# Edits to a minibinder against PTS lactose/cellobiose transporter subunit IIA

The target is PTS lactose/cellobiose transporter subunit IIA from an unclassified Enterococcus.

Target sequence: MDKEVISEEQVIMGIIINGGDARSKAIKAIQKAKSSDFEIANELLKECKESLCKAHNVQTELIQEEIRRTDTVSYTHLDVYKRQIYL

Starting binder: DDDDDKADLKKALIDAWRALVEALKELVRAFAGSDDNDFVDKLETVADEFDEVDAEPVDGDDDDRELLRKAFKINEKMLKVLEDIAEEID

Predicted starting complex, target first:
Amino acid sequence: MDKEVISEEQVIMGIIINGGDARSKAIKAIQKAKSSDFEIANELLKECKESLCKAHNVQTELIQEEIRRTDTVSYTHLDVYKRQIYL
Amino acid sequence: DDDDDKADLKKALIDAWRALVEALKELVRAFAGSDDNDFVDKLETVADEFDEVDAEPVDGDDDDRELLRKAFKINEKMLKVLEDIAEEID
């Protein structure tokens, strides 16, 4: 078993899933805002932002992995692992 | 191991981000109670940028990487707008 823990395809799918979760939260927030349930709508908006931030962080790692393509490591967050290994 | 599959997946990512932008525009309208809002205008600009990226011709792996980088920049703009929206209604 010499497959990576997470492949580029799996990373892209993870970004899509987190974006879809953010969209789901936004849709639920719309329903609550239309019902004048603004406290819950605001909480859902914060959850939407959190999902979007997760997707954004994964996108950033994909770009950094592309730059560092000299050796494949079977982990997400390759930059963090490389620093831990070589420190 | 088909490069067409990877290109389709990256296009699906851009389409998913466009769909999120449309949902966020509707959310702002629901909070504001009107169609005329600066945040909606900002989100329309983000959607236009995704449309521009989606319309660009794709010819090879370098173009796929460039599409992804452009989508990341546009996504960062979307995140900043969302942060500003959250601050406004908080």
């Amino acid at each position: 078993m010499d497959k990576e823990v997470i492949s580029e395809e799996q990373v892209i799918m993870g970004i899509i899933i987190n974006g879809g979760d953010a969209r789901s939260k936004a849709i639920k927030a719309i329903q609550k805002a239309k019902s004048s349930d603004f406290e819950i709508a605001n909480e859902l908006l914060k959850e939407c932002k959190e999902s979007l931030c997760k997707a954004h962080n994964v996108q950033t790692e994909l770009i950094q992995e592309e730059i560092r393509r000299t050796d494949t490591v079977s982990y997400t967050h390759l930059d963090v692992y490389k620093r831990q290994i070589y420190l | 191991d088909d490069d067409d599959d990877k290109a389709d997946l990256k296009k699906a990512l851009i389409d998913a981000w466009r769909a999120l932008v449309e949902a966020l525009k509707e959310l702002v309208r629901a909070f504001a109670g009107s169609d005329d809002n600066d945040f909606v205008d900002k989100l329309e600009t983000v959607a236009d940028e995704f449309d521009e990226v989606d319309a660009e011709p794709v010819d090879g792996d370098d173009d796929d990487r460039e599409l992804l980088r452009k989508a990341f920049k546009i996504n960062e703009k979307m995140l900043k707008v969302l942060e500003d929206i959250a601050e406004e209604i908080d």

All structures and effects described here are computed, and none rests on a binding measurement.

## Ala23→Glu + Leu27→Ile + Asn75→Ser

With these three binder edits in place, predicted binding is far weaker than for the starting design, which remains the running best. Originally, Ala23 lies near target Arg23, Ala26 and Ile30, Leu27 rests against target Ala29, Ile30 and Leu45, and Asn75 hydrogen-bonds to target His56 and Gln59. The mutant cannot be placed reliably on the target, so no single edit can be blamed.

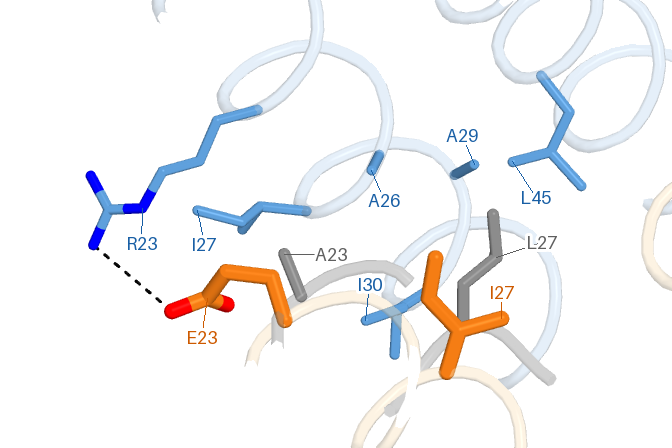
Leu27→Ile and Ala23→Glu near target Arg23, Ala26, Ile30 and Leu45, with old side chains gray, new ones orange and target residues blue. Here and below, any dashes link polar atoms that lie close in one sampled model; the text counts only contacts that most of the models share.

## Ala32→Pro + Glu76→Ser

The modeled complex suggests that this pair leaves binding about the same, and it is not kept. Pro32 gains a contact with target Phe38, and Ser76 hydrogen-bonds to target His56, which Glu76 lay against. Binder Lys6 loses its salt bridge to target Glu8 and binder Lys10 leaves target Ile12, perhaps offsetting the gains.

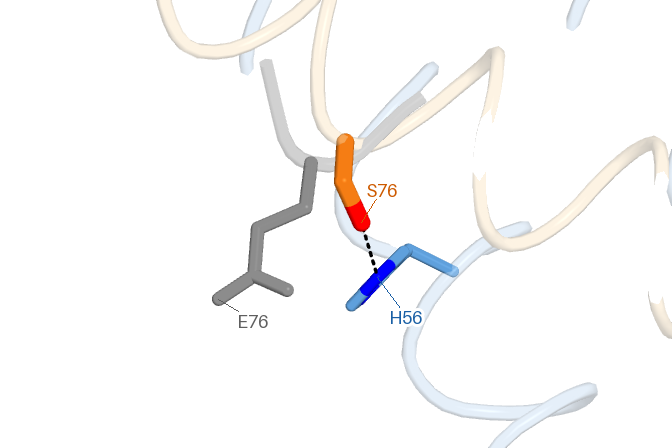
Glu76→Ser beside target His56.

## Ile89→Met

If this edit were made, binding would probably be little affected, so the running best stands. Ile89, at the end of binder helix 3, sits against target Asn42, which the flexible methionine only grazes. That contact seems to matter little.

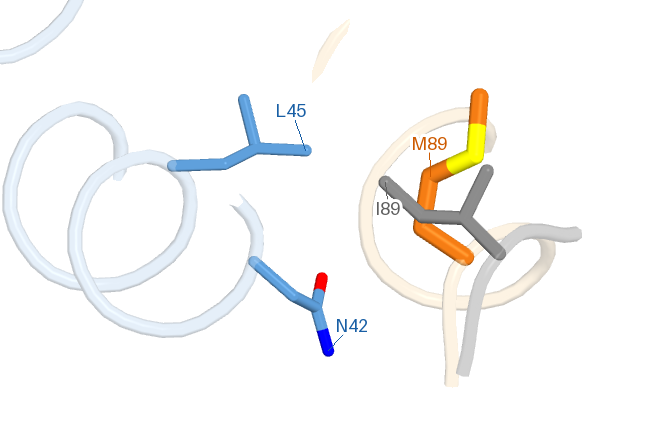
Ile89→Met near target Asn42 and Leu45.

## Leu20→Tyr

With Tyr20 in place, predicted binding is far weaker than for the running best, and the edit is dropped. Leu20, on binder helix 1, nestles among target Ala22, Arg23 and Leu52. The mutant yields no dependable complex, plausibly because a rigid ring with a hydroxyl is too large for this space.

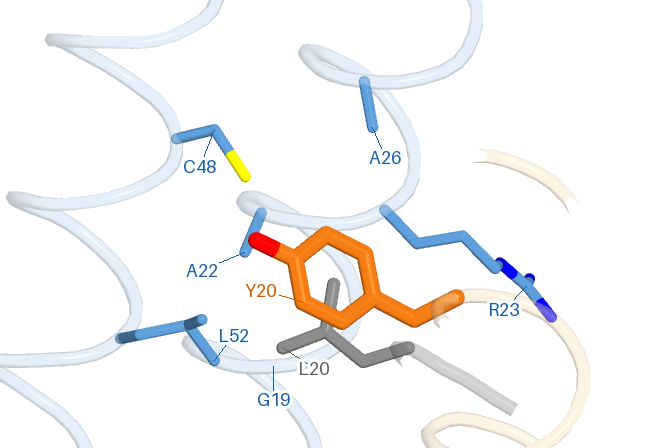
Leu20→Tyr among target Ala22, Arg23, Cys48 and Leu52.

## Phe72→Ala + Leu82→Ile + Ala86→Glu

The modeled complex suggests that these edits tighten binding, and the mutant becomes the running best. All lie on binder helix 3. Ala72 gives up most of the phenylalanine's packing with target Gln59, Leu62 and Ile63, while Ile82 keeps target Leu45 and Lys49 but loses Cys48. Glu86 reaches further than alanine, lying against target Leu45 and forming a salt bridge with target Lys49. The charge pair is a plausible source of the gain, though no mutant isolates it.

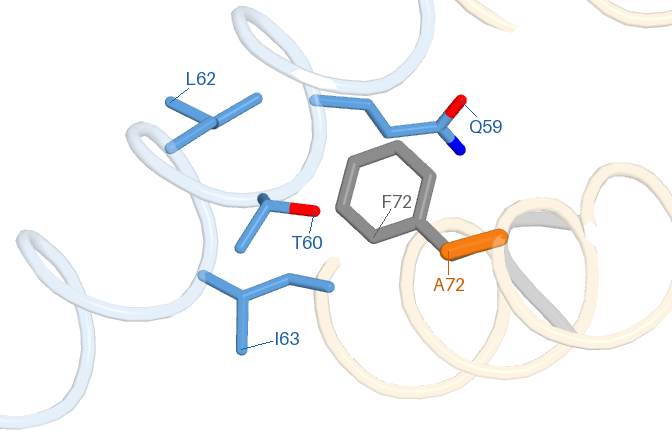
Phe72→Ala near target Gln59, Leu62 and Ile63.

## Leu20→Met + Glu26→Ala

If these edits were made, binding would probably be compromised, and neither is retained. Met20 keeps the leucine's partners and adds target Cys48, while Ala26 still touches target Ile30. A salt bridge from binder Arg65 to target Glu8 disappears. The local contacts do not explain the decline, although branched leucine may fit better than flexible methionine.

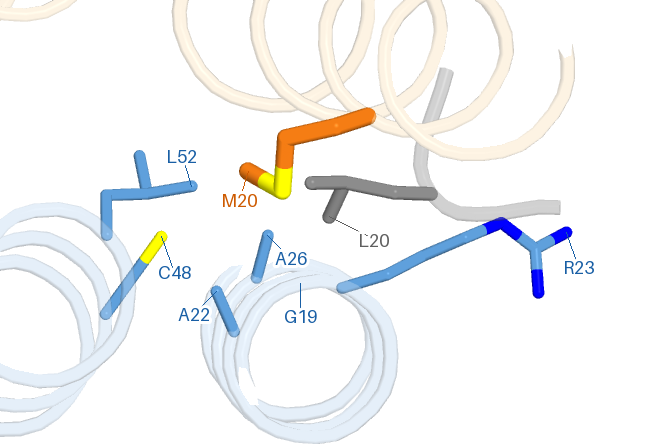
Leu20→Met among target Ala22, Arg23, Cys48 and Leu52.

## Lys10→Leu + Ile89→Met

With this pair in place, predicted binding is stronger than for the running best, and both edits carry forward. Position 10 still contacts target Ile12, and position 89 target Asn42. Binder Lys6 gains packing with target Glu8 and Ile12, and binder Phe31 with target Ala33, although binder Arg65 loses its salt bridges. Since Ile89→Met alone made little difference earlier, Leu10 is the likelier contributor, perhaps as a more hydrophobic neighbor for target Ile12.

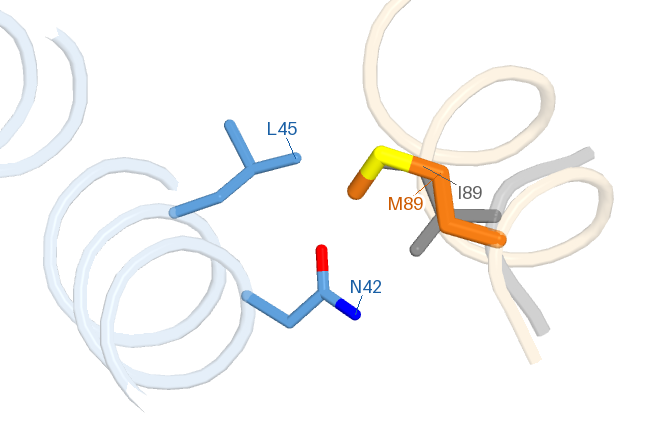
Ile89→Met beside target Asn42 and Leu45.

## Leu9→Ala + Leu10→Gly

The modeled complex suggests that these edits loosen binding, so the running best is unchanged. Leu9 spans target Glu9, Ile12 and Met13, whereas Ala9 reaches only Ile12. Gly10 all but loses that same isoleucine. Reduced hydrophobic cover is a likely cause, and glycine may also destabilize the start of binder helix 1.

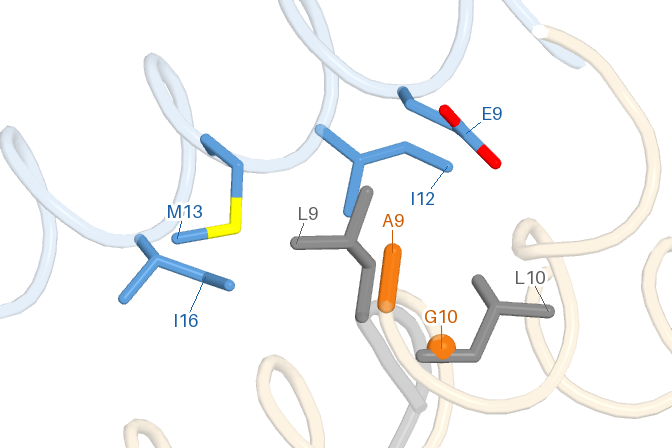
Leu9→Ala and Leu10→Gly facing target Glu9, Ile12 and Met13.

## Ala12→Tyr + Leu24→Val + Met78→Glu

If these edits were made, binding would probably suffer, and they are discarded. Tyr12 gains packing with target Ile16, but Val24 loses the leucine's light contacts with target Leu45 and Cys48. Glu78 abandons target Leu52, which Met78 covered. A carboxylate is a poor partner for leucine and may outweigh the tyrosine's gain, though the effects are not separated.

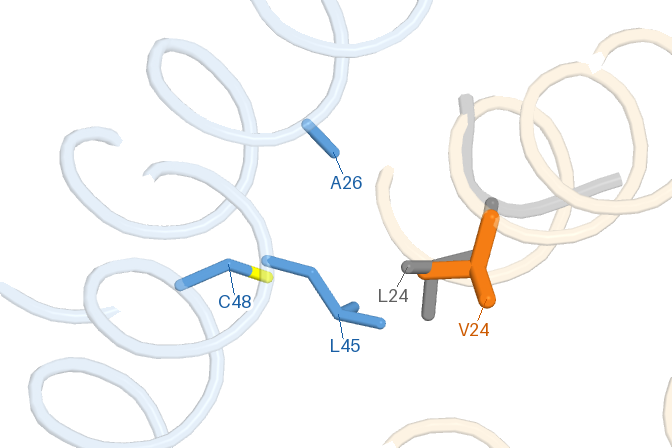
Leu24→Val near target Ala26, Leu45 and Cys48.

## Asn75→Thr

With Thr75 in place, predicted binding is stronger, and this mutant becomes the running best. Asn75 hydrogen-bonds only to target Gln59 at this stage. Threonine bonds to both Gln59 and His56 of the target and also rests on target Leu52. Its hydroxyl and methyl groups appear well matched to a spot where polar and hydrophobic surfaces meet.

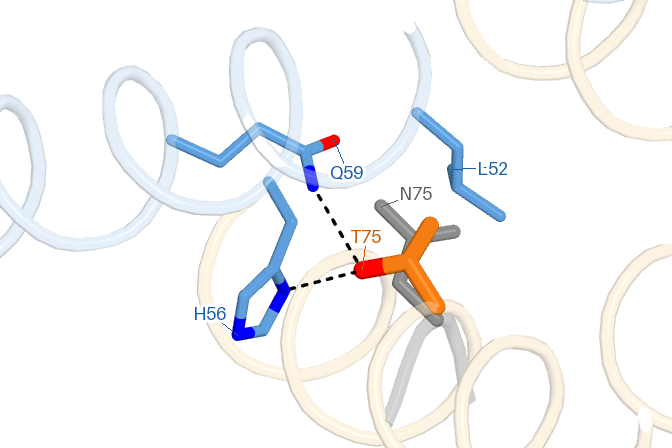
Asn75→Thr beside target Leu52, His56 and Gln59.

## Glu26→Arg

The modeled complex suggests that this edit leaves binding essentially unchanged, and it is not adopted. Both side chains lie against target Ile30. Tolerance of the charge reversal implies that the contact depends on the side chain's hydrocarbon portion more than on its tip.

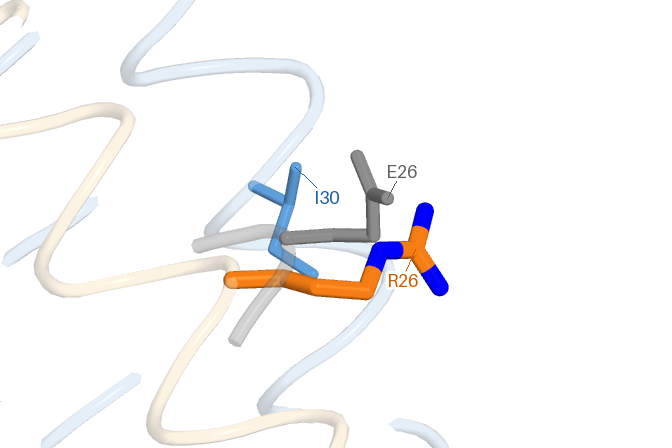
Glu26→Arg beside target Ile30.

## Ala30→Val + Thr75→Tyr

If these edits were made, binding would probably be severely compromised, so the running best stays. Val30 packs more closely than alanine with target Ala33 and Lys34. Tyr75 hydrogen-bonds to the backbone of target Leu52 but forfeits the bonds to target His56 and Gln59. Binder Trp17 also loses target Gly19, Leu52 and Ala55, suggesting that the tyrosine ring crowds it out, though a role for Val30 cannot be excluded.

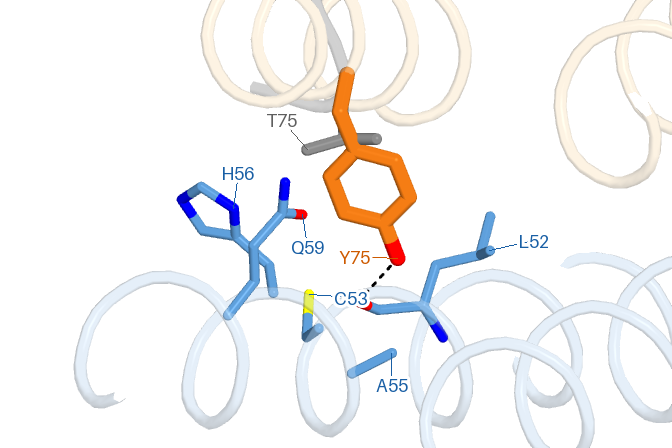
Thr75→Tyr among target Leu52, Ala55, His56 and Gln59.

## Ala19→Pro + Glu26→Asp

With this pair in place, predicted binding is far weaker than for the running best, and both edits are dropped. The positions keep their respective partners, target Arg23 and Ile30. However, binder Trp17 loses its hydrogen bond to target Gln59, as does binder Thr75 to target His56. Proline cannot donate a backbone hydrogen bond and may distort helix 1; aspartate also favors helices less than glutamate does.

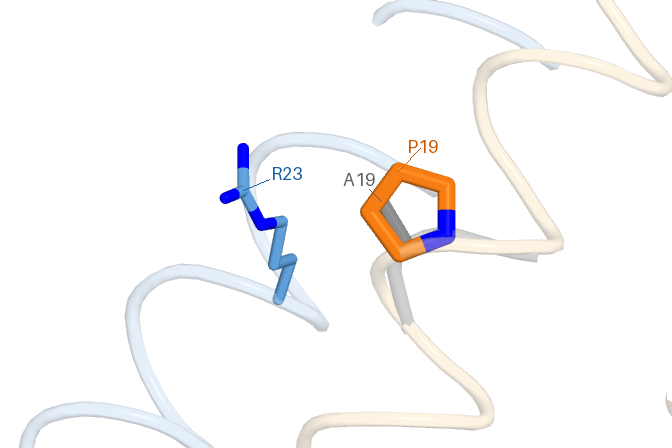
Ala19→Pro beside target Arg23.

## Ala19→Lys + Leu24→Gly

The modeled complex suggests that these edits loosen binding, and neither is kept. Lys19 retains the contact with target Arg23 but brings a like charge toward it. Gly24 loses the leucine's light contacts with target Ala26, Leu45 and Cys48, and binder Trp17 parts from target Leu52 and Gln59. Repulsion or a less stable helix could be responsible.

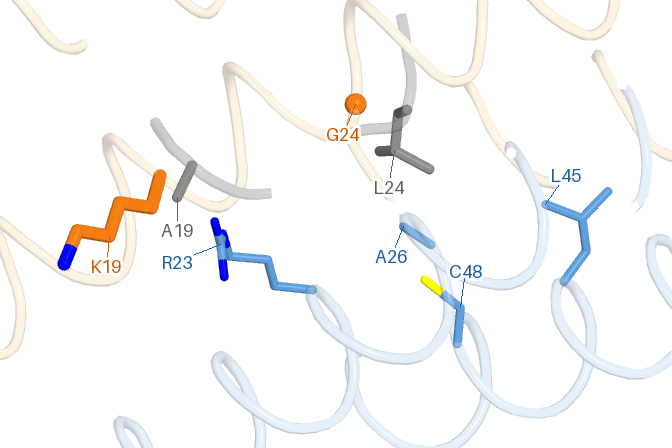
Ala19→Lys and Leu24→Gly near target Arg23, Ala26, Leu45 and Cys48.

## Ala19→Val + Arg65→Lys

If these edits were made, binding would probably be impaired, so the running best holds. Val19 still touches target Arg23. Arg65 bonds to the backbone of target Ile63 and pairs with target Glu65, whereas Lys65 pairs with target Glu66 instead. Binder Thr75 loses its hydrogen bond to target His56. The lost bonds may account for the decline, as may valine's lower helix propensity.

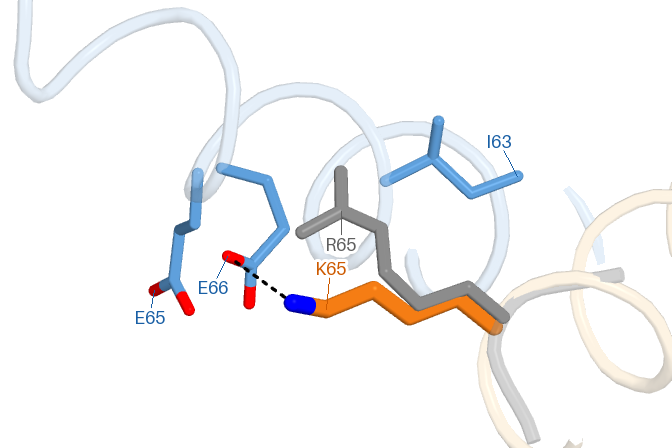
Arg65→Lys near target Ile63, Glu65 and Glu66.

## Ala16→Thr + Pro57→Arg

With these edits in place, predicted binding is stronger than for the running best, and both are kept. Ala16 only brushes target Ile16, while Thr16 settles against target Gly19, whose lack of a side chain leaves room. Position 57, in binder helix 2, makes no lasting target contact with either residue. The gain could reflect the new packing, a steadier helix without proline, or both.

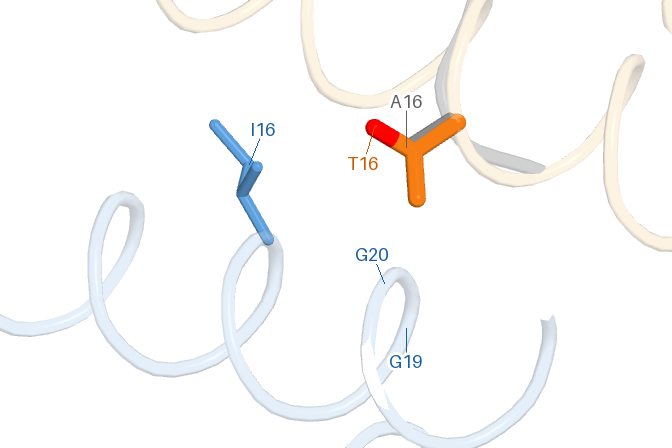
Ala16→Thr near target Ile16, Gly19 and Gly20.

## The resulting design

The best design overall carries Lys10→Leu + Ala16→Thr + Pro57→Arg + Phe72→Ala + Asn75→Thr + Leu82→Ile + Ala86→Glu + Ile89→Met. It is predicted to bind far better than the starting design, with a confidently modeled interface.

Final binder: DDDDDKADLLKALIDTWRALVEALKELVRAFAGSDDNDFVDKLETVADEFDEVDAERVDGDDDDRELLRKAAKITEKMLKVIEDIEEEMD

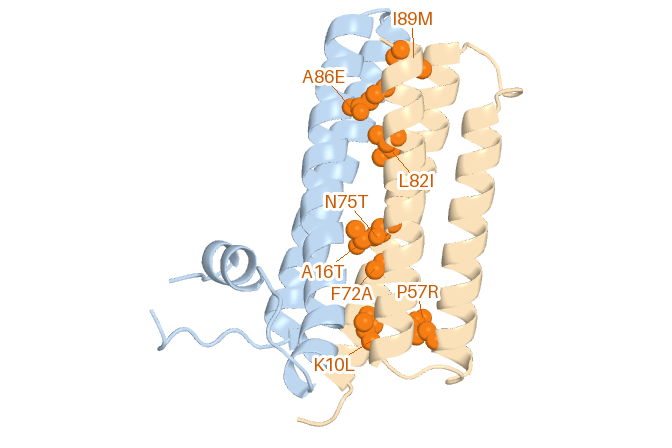
The whole final complex, with the target pale blue, the binder pale orange and side chains that differ from the start as orange spheres.

## What the predictions favor

The predictions favor two binder helices presenting mostly hydrophobic side chains. On helix 1, Leu9 and Leu13 cover target Met13, Ile15 and Ile16, and Trp17 spans target Gly19, Leu52, Ala55 and Gln59. Leu20 fits among target Ala22, Arg23 and Leu52, while Leu27 and Phe31 cover the patch around target Ile30, Phe38 and Leu45. On helix 3, Met78, Leu79 and Ile82 supply nonpolar packing with target Leu52, Cys53 and Leu45.

The best-supported polar choice is a compact threonine at binder position 75, bonding to target His56 and Gln59. Glu86 opposite target Lys49 and Thr16 against target Gly19 also belong to improved mutants, though neither is tested alone. Position 26 tolerates either glutamate or arginine, position 89 either isoleucine or methionine, and position 72 needs no aromatic ring.

The clearest thing to avoid is tyrosine at binder position 20. Evidence from combined edits also argues against a large ring at 75, a carboxylate at 78, smaller side chains at 9 and 24, replacing Ala19, and glycine or proline within the contacting stretch of helix 1 from position 10 to 24.